Designing an antibody Fv against a Vibrio helix-turn-helix domain protein

The target, a helix-turn-helix domain protein from Vibrio, presents helices and loops in which greasy side chains lie among charged and polar ones. A binder has to cover the greasy parts while offering partners to the polar groups that it takes out of water. Every structure and binding outcome here is computed, and none has been measured.

Target sequence: MKTNEHEQQSEPLYISDEQIRDLLDISQPTLWRLTKNGGLPESISGMRGKRPYAKFKAWAIERGMMTATQFLRL

Starting design: VH: EVQLVESGGGLVQPGGSLRLSCAASGFNFSSFIMNWVRQAPGKGLEWVGQIFTYDGITTTHYAESVKGRFTISRDDSKNSLYLQMNSLKTEDTAVYYCARSKLLIKSLNYWGQGTTVTVSS VL: DIVMTQTPLSLSVTPGQPASISCKSSQSLVNFYDIIALNWVLQKPGQSPQRLIYEASTRASGVPDRFSGSGSGTDFTLKISRVEAEDVGVYYCMQSLSLITFGQGTKLEIK

The two are predicted to dock like this:
């Protein structure tokens, strides 16, 4: 019996440092400064260079760095 | 690959009008601030204006030299940026570039090839 | 408006020698997050402008490491450690803190 695939979830669970740098157009030192002093969500324990996507999204919108519509179109 | 391609330049008389277009591809157009920058022959770069849509609200900013004469618009469904130029003057003669930026540092991280506008009798 | 002032406006350099360009802003370019909104743009002859450096000192992708930017606040410097023939063009500093303003440009030539 075959099953039809339905629409996939629209949001990933994780986002990499490289993806964040590209989305914000920032350097790695700035990314680390924003983590330490700017409230950027920290890397997930045990997952090198990966951060919670939902927390990153909320932080970026709250701080005016990205818009909600930018995430809807990802 | 990212591309920005300007078009619509040409020869126009003083007092005339011209509409420039910038076609974007290879990136999420709606997520960028879009800018127009111009360069008169033998001169430096001059920022003309920008447009950004945030949460359904569109904001534009213009250099003082073009306020009231130039209008920037965008159509995100067509990945296109526009510059409507009215009441053109000879000093508007320039190569016009489109360029994109993000919200945080707003660096112009990619530029098109330019389109030439000549305002002459 | 933030005024950007470049010196020199023209620079003629023997290949292999260093070059240095100064840019001064009429006010600090440091934003709330301690990010420096100072950029360097290069326009090679016959080409469109291209980003060279952002955040005062971060090289854009593909930019050789002989280019370095420095400075903070209102005083900024672009250095080329060993000028090559391909480096000819006009170098602009550009602030992006409050809208966008360019310096006058510095024309780099080989002598």
């Amino acid at each position: 019996m075959k099953t039809n695939e339905h629409e996939q979830q629209s949001e990933p669970l994780y986002i990499s440092d490289e993806q964040i740098r590209d989305l914000l157009d920032i350097s790695q030192p700035t990314l680390w400064r924003l983590t330490k002093n700017g409230g950027l969500p920290e890397s997930i324990s045990g997952m090198r260079g990966k951060r919670p996507y939902a927390k990153f999204k909320a932080w970026a919108i709250e701080r005016g760095m990205m818009t909600a519509t930018q995430f809807l179109r990802l | 690959e990212v591309q920005l391609v300007e078009s619509g330049g040409g020869l126009v008389q003083p007092g005339g009008s011209l509409r420039l277009s910038c076609a974007a591809s290879g990136f999420n157009f709606s997520s960028f601030i879009m800018n127009w920058v111009r360069q008169a022959p033998g001169k430096g770069l001059e920022w003309v204006g920008q447009i950004f849509t945030y949460d359904g609200i569109t904001t534009t900013h213009y250099a003082e030299s073009v306020k009231g004469r130039f209008t920037i618009s965008r159509d995100d469904s067509k990945n296109s940026l526009y510059l409507q130029m009215n009441s053109l003057k000879t000093e508007d003669t320039a190569v016009y570039y489109c360029a994109r930026s993000k919200l945080l540092i707003k660096s112009l991280n990619y530029w098109g090839q330019g389109t030439t506008v000549t305002v002459s009798s | 408006d933030i005024v950007m002032t470049q010196t020199p406006l023209s620079l003629s350099v023997t290949p292999g020698q260093p070059a240095s360009i100064s840019c001064k802003s009429s006010q600090s370019l440091v934003n709330f997050y301690d990010i420096i909104a100072l950029n360097w743009v290069l326009q090679k002859p016959g080409q469109s402008p291209q980003r060279l450096i952002y955040e005062a000192s971060t090289r854009a992708s593909g930019v050789p490491d002989r280019f370095s930017g420095s400075g903070s606040g209102t005083d900024f410097t672009l250095k080329i450690s060993r000028v090559e023939a391909e480096d000819v063009g006009v170098y602009y500093c550009m602030q992006s803190l409050s809208l966008i303003t360019f310096g006058q440009g510095t024309k780099l030539e080989i002598k």

Binder residues are marked VH or VL and numbered sequentially along each chain. Each round is compared with the working design, the best variant up to that point.

1. Problem: If we make VH F52Y/L103V, do we lose affinity? Solution: No, we are predicted to gain it, and both changes are kept. In CDR-H2, VH Tyr52 grazes target Gln70, where phenylalanine had no lasting contact. In CDR-H3, VH Val103 rests on target Met65 as leucine did, and neighbouring VH Leu104 now reaches target Ile26. The smaller side chain may let the loop settle, but either change could be responsible.

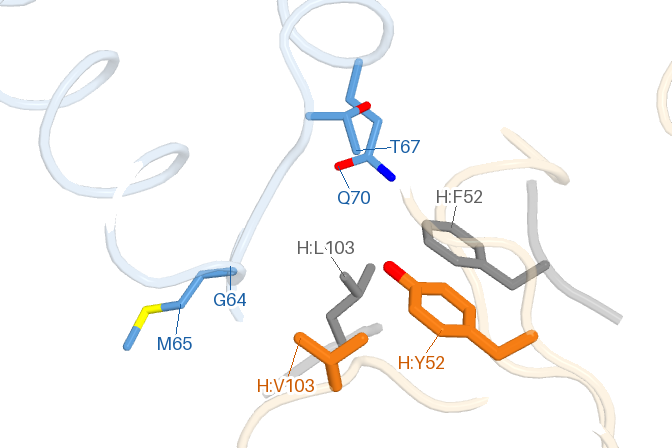
VH F52Y/L103V near target Met65 and Gln70, with old side chains gray, new ones orange and target residues blue. Only one of the repeated predictions is pictured each time, with dashes for its possible hydrogen bonds; the text counts only contacts that most of the models share.

2. Problem: Assume VH S107I and VL E55Q are introduced. Is binding predicted to drop? Solution: Yes, sharply, and both are discarded. VH Ser107 only brushes target Asp25, but VL Glu55 in CDR-L2 hydrogen-bonds to target Ser27 and Thr30 and forms a salt bridge with Arg33. The variant cannot be placed reliably. Losing the charge is a plausible cause, as is putting isoleucine beside an aspartate.

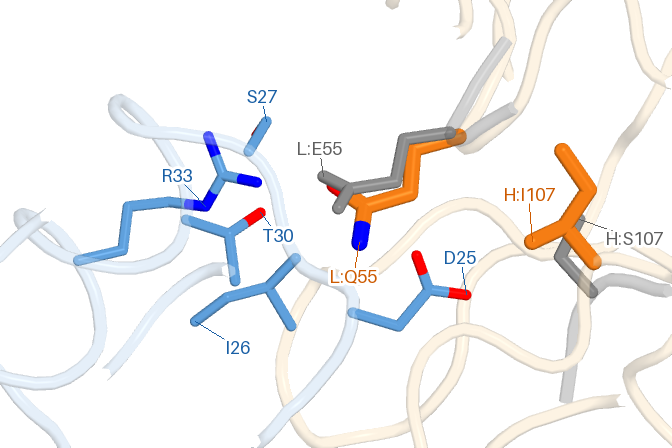
VH S107I and VL E55Q, laid onto the working design's pose, with target Asp25, Ser27, Thr30 and Arg33.

3. Problem: Does VH L104I give the target a stronger partner? Solution: No, a weaker one is predicted, so leucine stays. VH Leu104 lies against target Ile26 and Met65. Isoleucine keeps both and adds target Leu24, so the contacts do not explain the loss. Branching nearer the backbone may suit this loop less well.

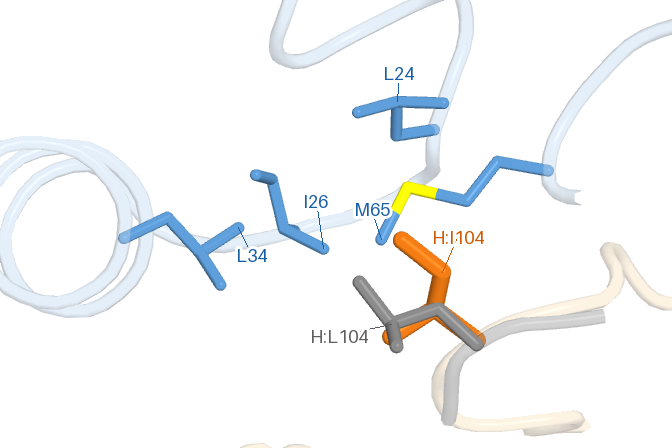
VH L104I with target Leu24, Ile26, Leu34 and Met65.

4. Problem: Does VH Y52L leave binding unchanged? Solution: Yes, predicted binding is about the same, and tyrosine is retained. Leucine gives up the faint touch on target Gln70, which suggests that this contact is worth little in the working design.

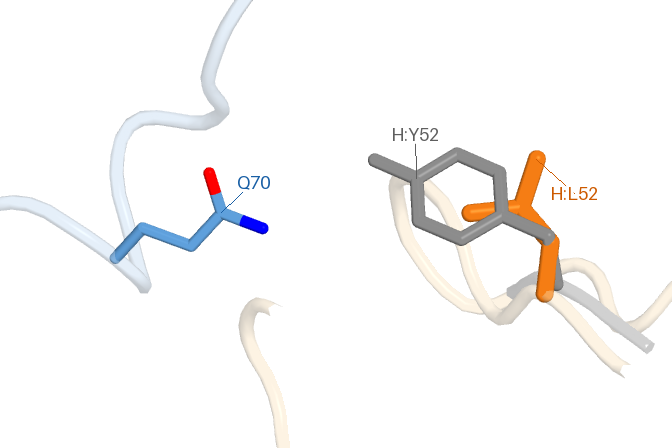
VH Y52L with target Gln70.

5. Problem: If we make VH D55S/V103H, do we lose affinity? Solution: Yes, predicted affinity falls, and neither change is kept. VH Asp55 skims target Thr67 and VH Val103 leans on target Met65, while the variant's placement is uncertain. Polar histidine may be a poorer neighbour for methionine than valine or leucine, though its effect cannot be separated from that of the serine.

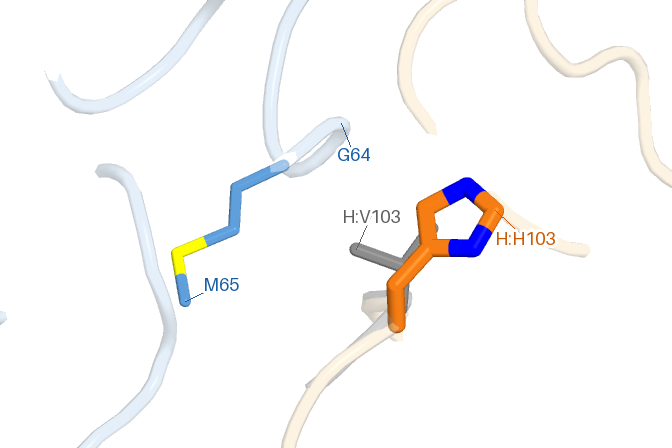
VH V103H with target Gly64 and Met65.

6. Problem: Suppose we introduce VH K102V and VL E55V. Is binding predicted to drop? Solution: Yes, by a large margin, so the working design stands. VH Lys102 hydrogen-bonds to the backbone of target Leu23 and lies along Leu24 and Asp25. Valine side chains can reproduce neither that bond nor the polar contacts of VL Glu55, which may be why no dependable complex emerges.

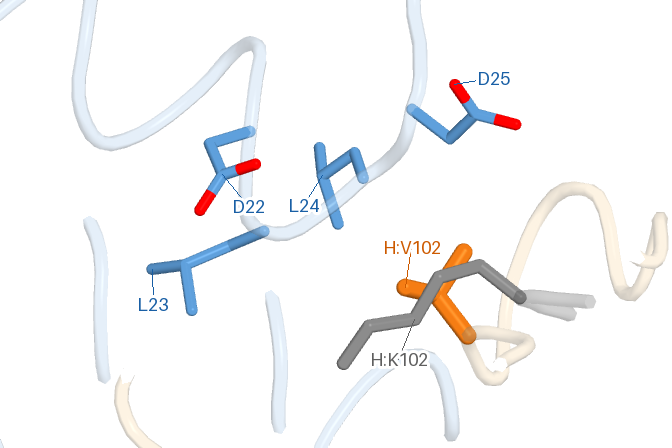
VH K102V with target Asp22, Leu23, Leu24 and Asp25.

7. Problem: Would VH N28D/Y54F make a stronger partner than the working design? Solution: No, a roughly equivalent one is predicted, and it is not adopted. In CDR-H1, VH Asn28 lightly touches target Gln70 and Arg73, and aspartate brushes only Arg73. VH Phe54 keeps tyrosine's contacts with target Gly64 and Thr67 and adds Met66, so the hydroxyl appears dispensable.

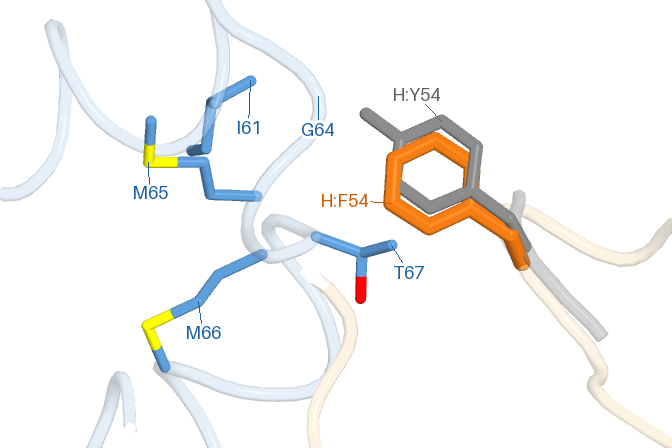
VH Y54F with target Gly64, Met66 and Thr67.

8. Problem: Does VH Y54I leave binding unchanged? Solution: No, predicted binding goes down steeply, and tyrosine stays. Its ring rests against target Gly64 and Thr67, whereas the isoleucine variant has no trustworthy placement. A side chain that branches next to the backbone may fit this spot poorly.

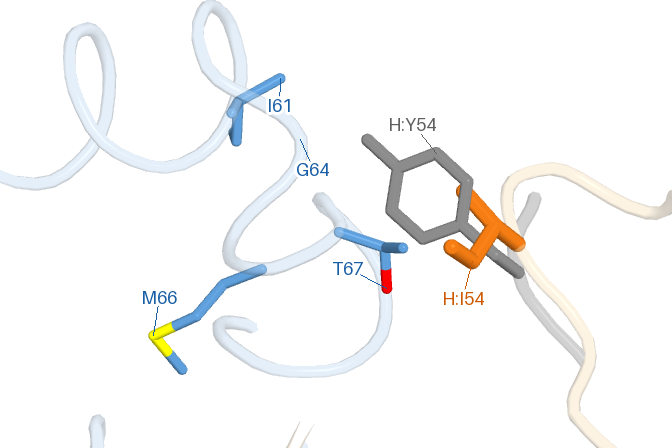
VH Y54I with target Gly64, Met66 and Thr67.

9. Problem: If we combine VH Y54A with VL I35L, do we lose affinity? Solution: Yes, a large loss is predicted, and both are set aside. Alanine removes the ring that meets target Gly64 and Thr67, while leucine reshapes the CDR-L1 side chain that covers target Thr30. Either could matter, and the modelled complex is too uncertain to show new contacts.

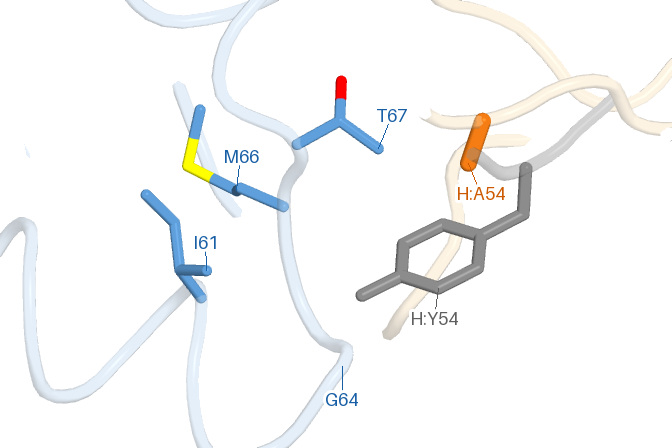
VH Y54A with target Gly64, Met66 and Thr67.

10. Problem: Assume VH Y54Q and VL F32I are introduced. Is binding predicted to drop? Solution: No, it is predicted to rise, and both join the working design. VH Gln54 still meets target Thr67, though not Gly64, so a ring is not essential. Neither residue at VL position 32 holds a steady contact. Elsewhere, VL Glu55 settles against target Ser27, and VH Val103 loses its contact with target Met65. These shifts do not clearly explain the gain or assign it to either change.

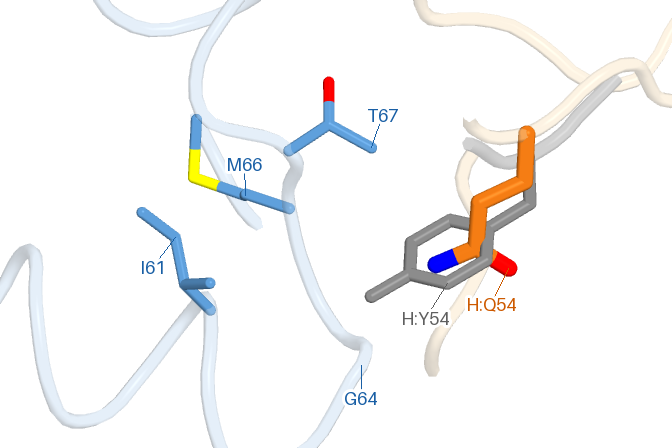
VH Y54Q with target Gly64, Met66 and Thr67.

11. Problem: Does VL Y33Q give the target a stronger partner? Solution: No, a weaker one is expected, so tyrosine remains. VL Tyr33 in CDR-L1 covers target Leu34 and Met65, which glutamine scarcely reaches. A broad ring probably suits this greasy patch better than an amide, and a new contact between VH Asn28 and target Arg73 does not compensate.

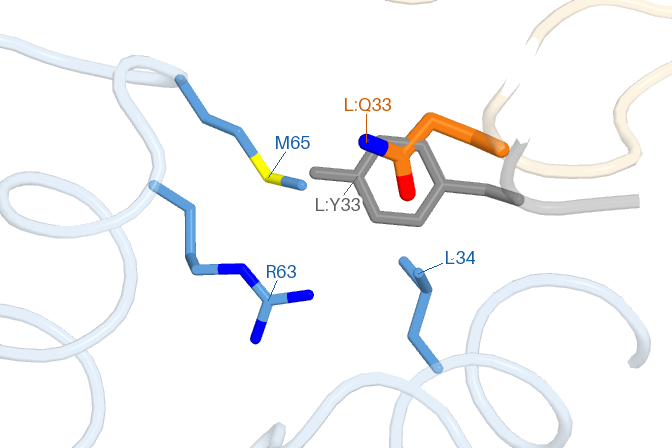
VL Y33Q with target Leu34, Arg63 and Met65.

12. Problem: Does VH Y52W/K102E leave binding unchanged? Solution: No, computed binding falls a long way, and the pair is dropped. VH Tyr52 grazes target Gln70, and VH Lys102 runs beside target Leu24 and Asp25. The variant finds no reliable position. Repulsion between glutamate and that aspartate is a likely reason, although tryptophan's bulk may contribute.

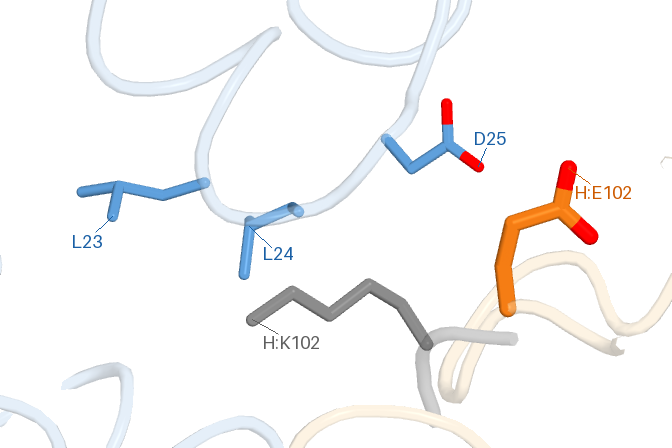
VH K102E with target Leu23, Leu24 and Asp25.

13. Problem: If we make VL Y54L, do we lose affinity? Solution: Yes, predicted affinity falls, and tyrosine is kept. This framework residue sits against target Ile26, whereas leucine only skims target Asp25. Close packing is also lost between VH Ile105 and target Asp25, and between VL Glu55 and target Ser27, so the ring may support its surroundings.

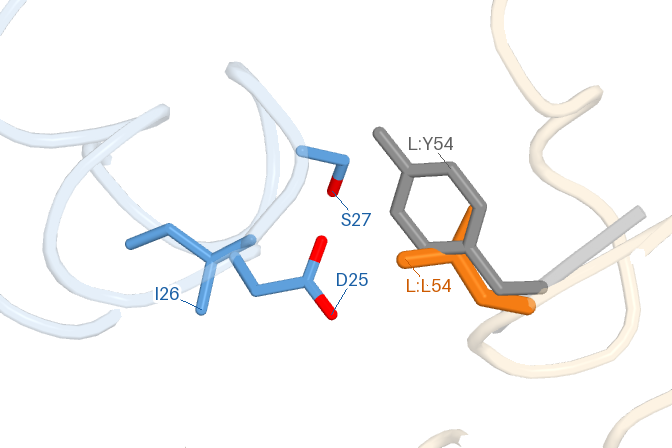
VL Y54L with target Asp25, Ile26 and Ser27.

14. Problem: Suppose we introduce VL A37L. Is binding predicted to drop? Solution: No, it is predicted to rise greatly, and the change is carried forward. Neither alanine nor leucine at this CDR-L1 position makes lasting contact with the target, so the contacts offer no explanation. Leucine might fill space within the antibody and steady the binding loops.

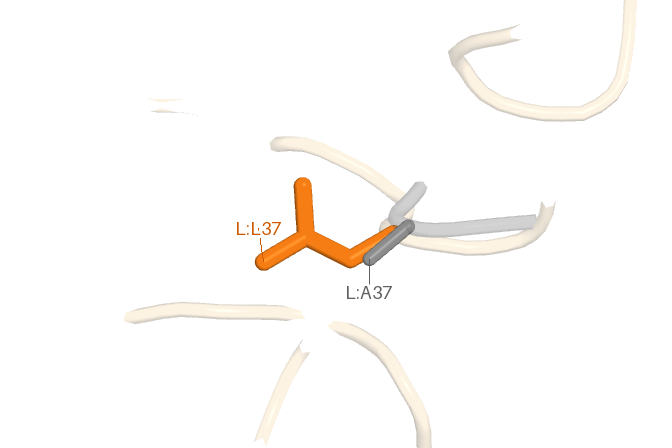
VL A37L, with no target residue close enough to be drawn.

15. Problem: Would VH S31H give the target a stronger partner? Solution: Yes, a stronger one is predicted, and histidine is kept. VH Ser31 in CDR-H1 rests against target Gln70. Histidine preserves that contact, reaches target Leu74 and hydrogen-bonds to the backbone of Gln70 and Arg73, probably helped by its longer reach and polar ring. VH Asn28 also gains a hydrogen bond to the backbone of target Arg73, while VH Lys102 loses packing against target Leu23.

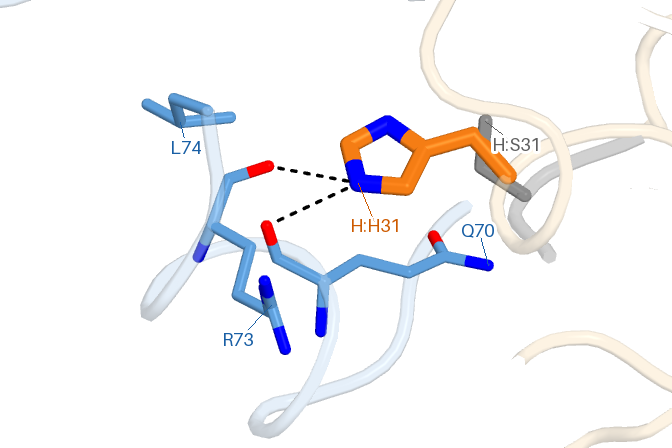
VH S31H with target Gln70, Arg73 and Leu74.

The best design overall carries VH S31H/F52Y/Y54Q/L103V and VL F32I/A37L. It is predicted to bind far better than the start, and its interface is modelled with confidence.

Final design: VH: EVQLVESGGGLVQPGGSLRLSCAASGFNFSHFIMNWVRQAPGKGLEWVGQIYTQDGITTTHYAESVKGRFTISRDDSKNSLYLQMNSLKTEDTAVYYCARSKVLIKSLNYWGQGTTVTVSS VL: DIVMTQTPLSLSVTPGQPASISCKSSQSLVNIYDIILLNWVLQKPGQSPQRLIYEASTRASGVPDRFSGSGSGTDFTLKISRVEAEDVGVYYCMQSLSLITFGQGTKLEIK

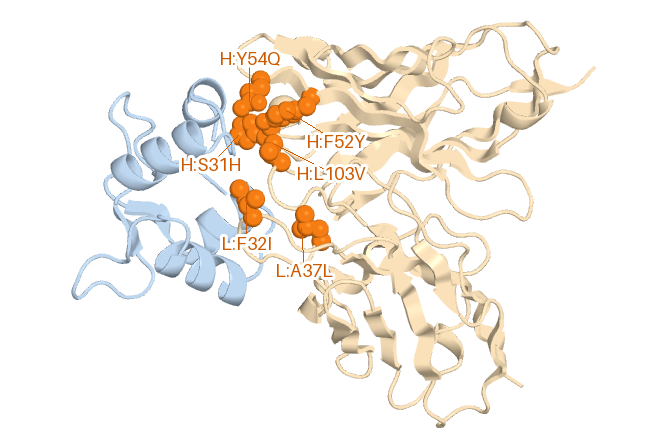
The whole final complex, with the target pale blue, the binder pale orange and side chains that differ from the start as orange spheres.

What does this target want from a binder? Around target Asp25, the predictions favor positive charges and hydrogen-bond donors: VL Arg51 forms a salt bridge, VH Asn109 makes a hydrogen bond and VH Lys102 lies alongside. For target Ser27 and Thr30, they favor a hydrogen-bond acceptor, supplied by VL Glu55. On the greasy surface they favor rings and leucine, with VL Tyr33 over target Leu34 and Met65, VL Tyr54 against target Ile26, and VH Leu104 spanning target Ile26 and Met65.

Toward the target's C-terminal end, the predictions favor a polar ring that reaches the backbone, as VH His31 does. VH position 54 accepts tyrosine, phenylalanine or glutamine beside target Thr67, and leucine is strongly preferred to alanine at VL position 37 despite making no steady contact. The predictions disfavor isoleucine at VH position 54 or 104, trading the VL tyrosines at 33 and 54 for the smaller residues tried, and, on the evidence of paired changes only, removing the charge of VH Lys102 or VL Glu55.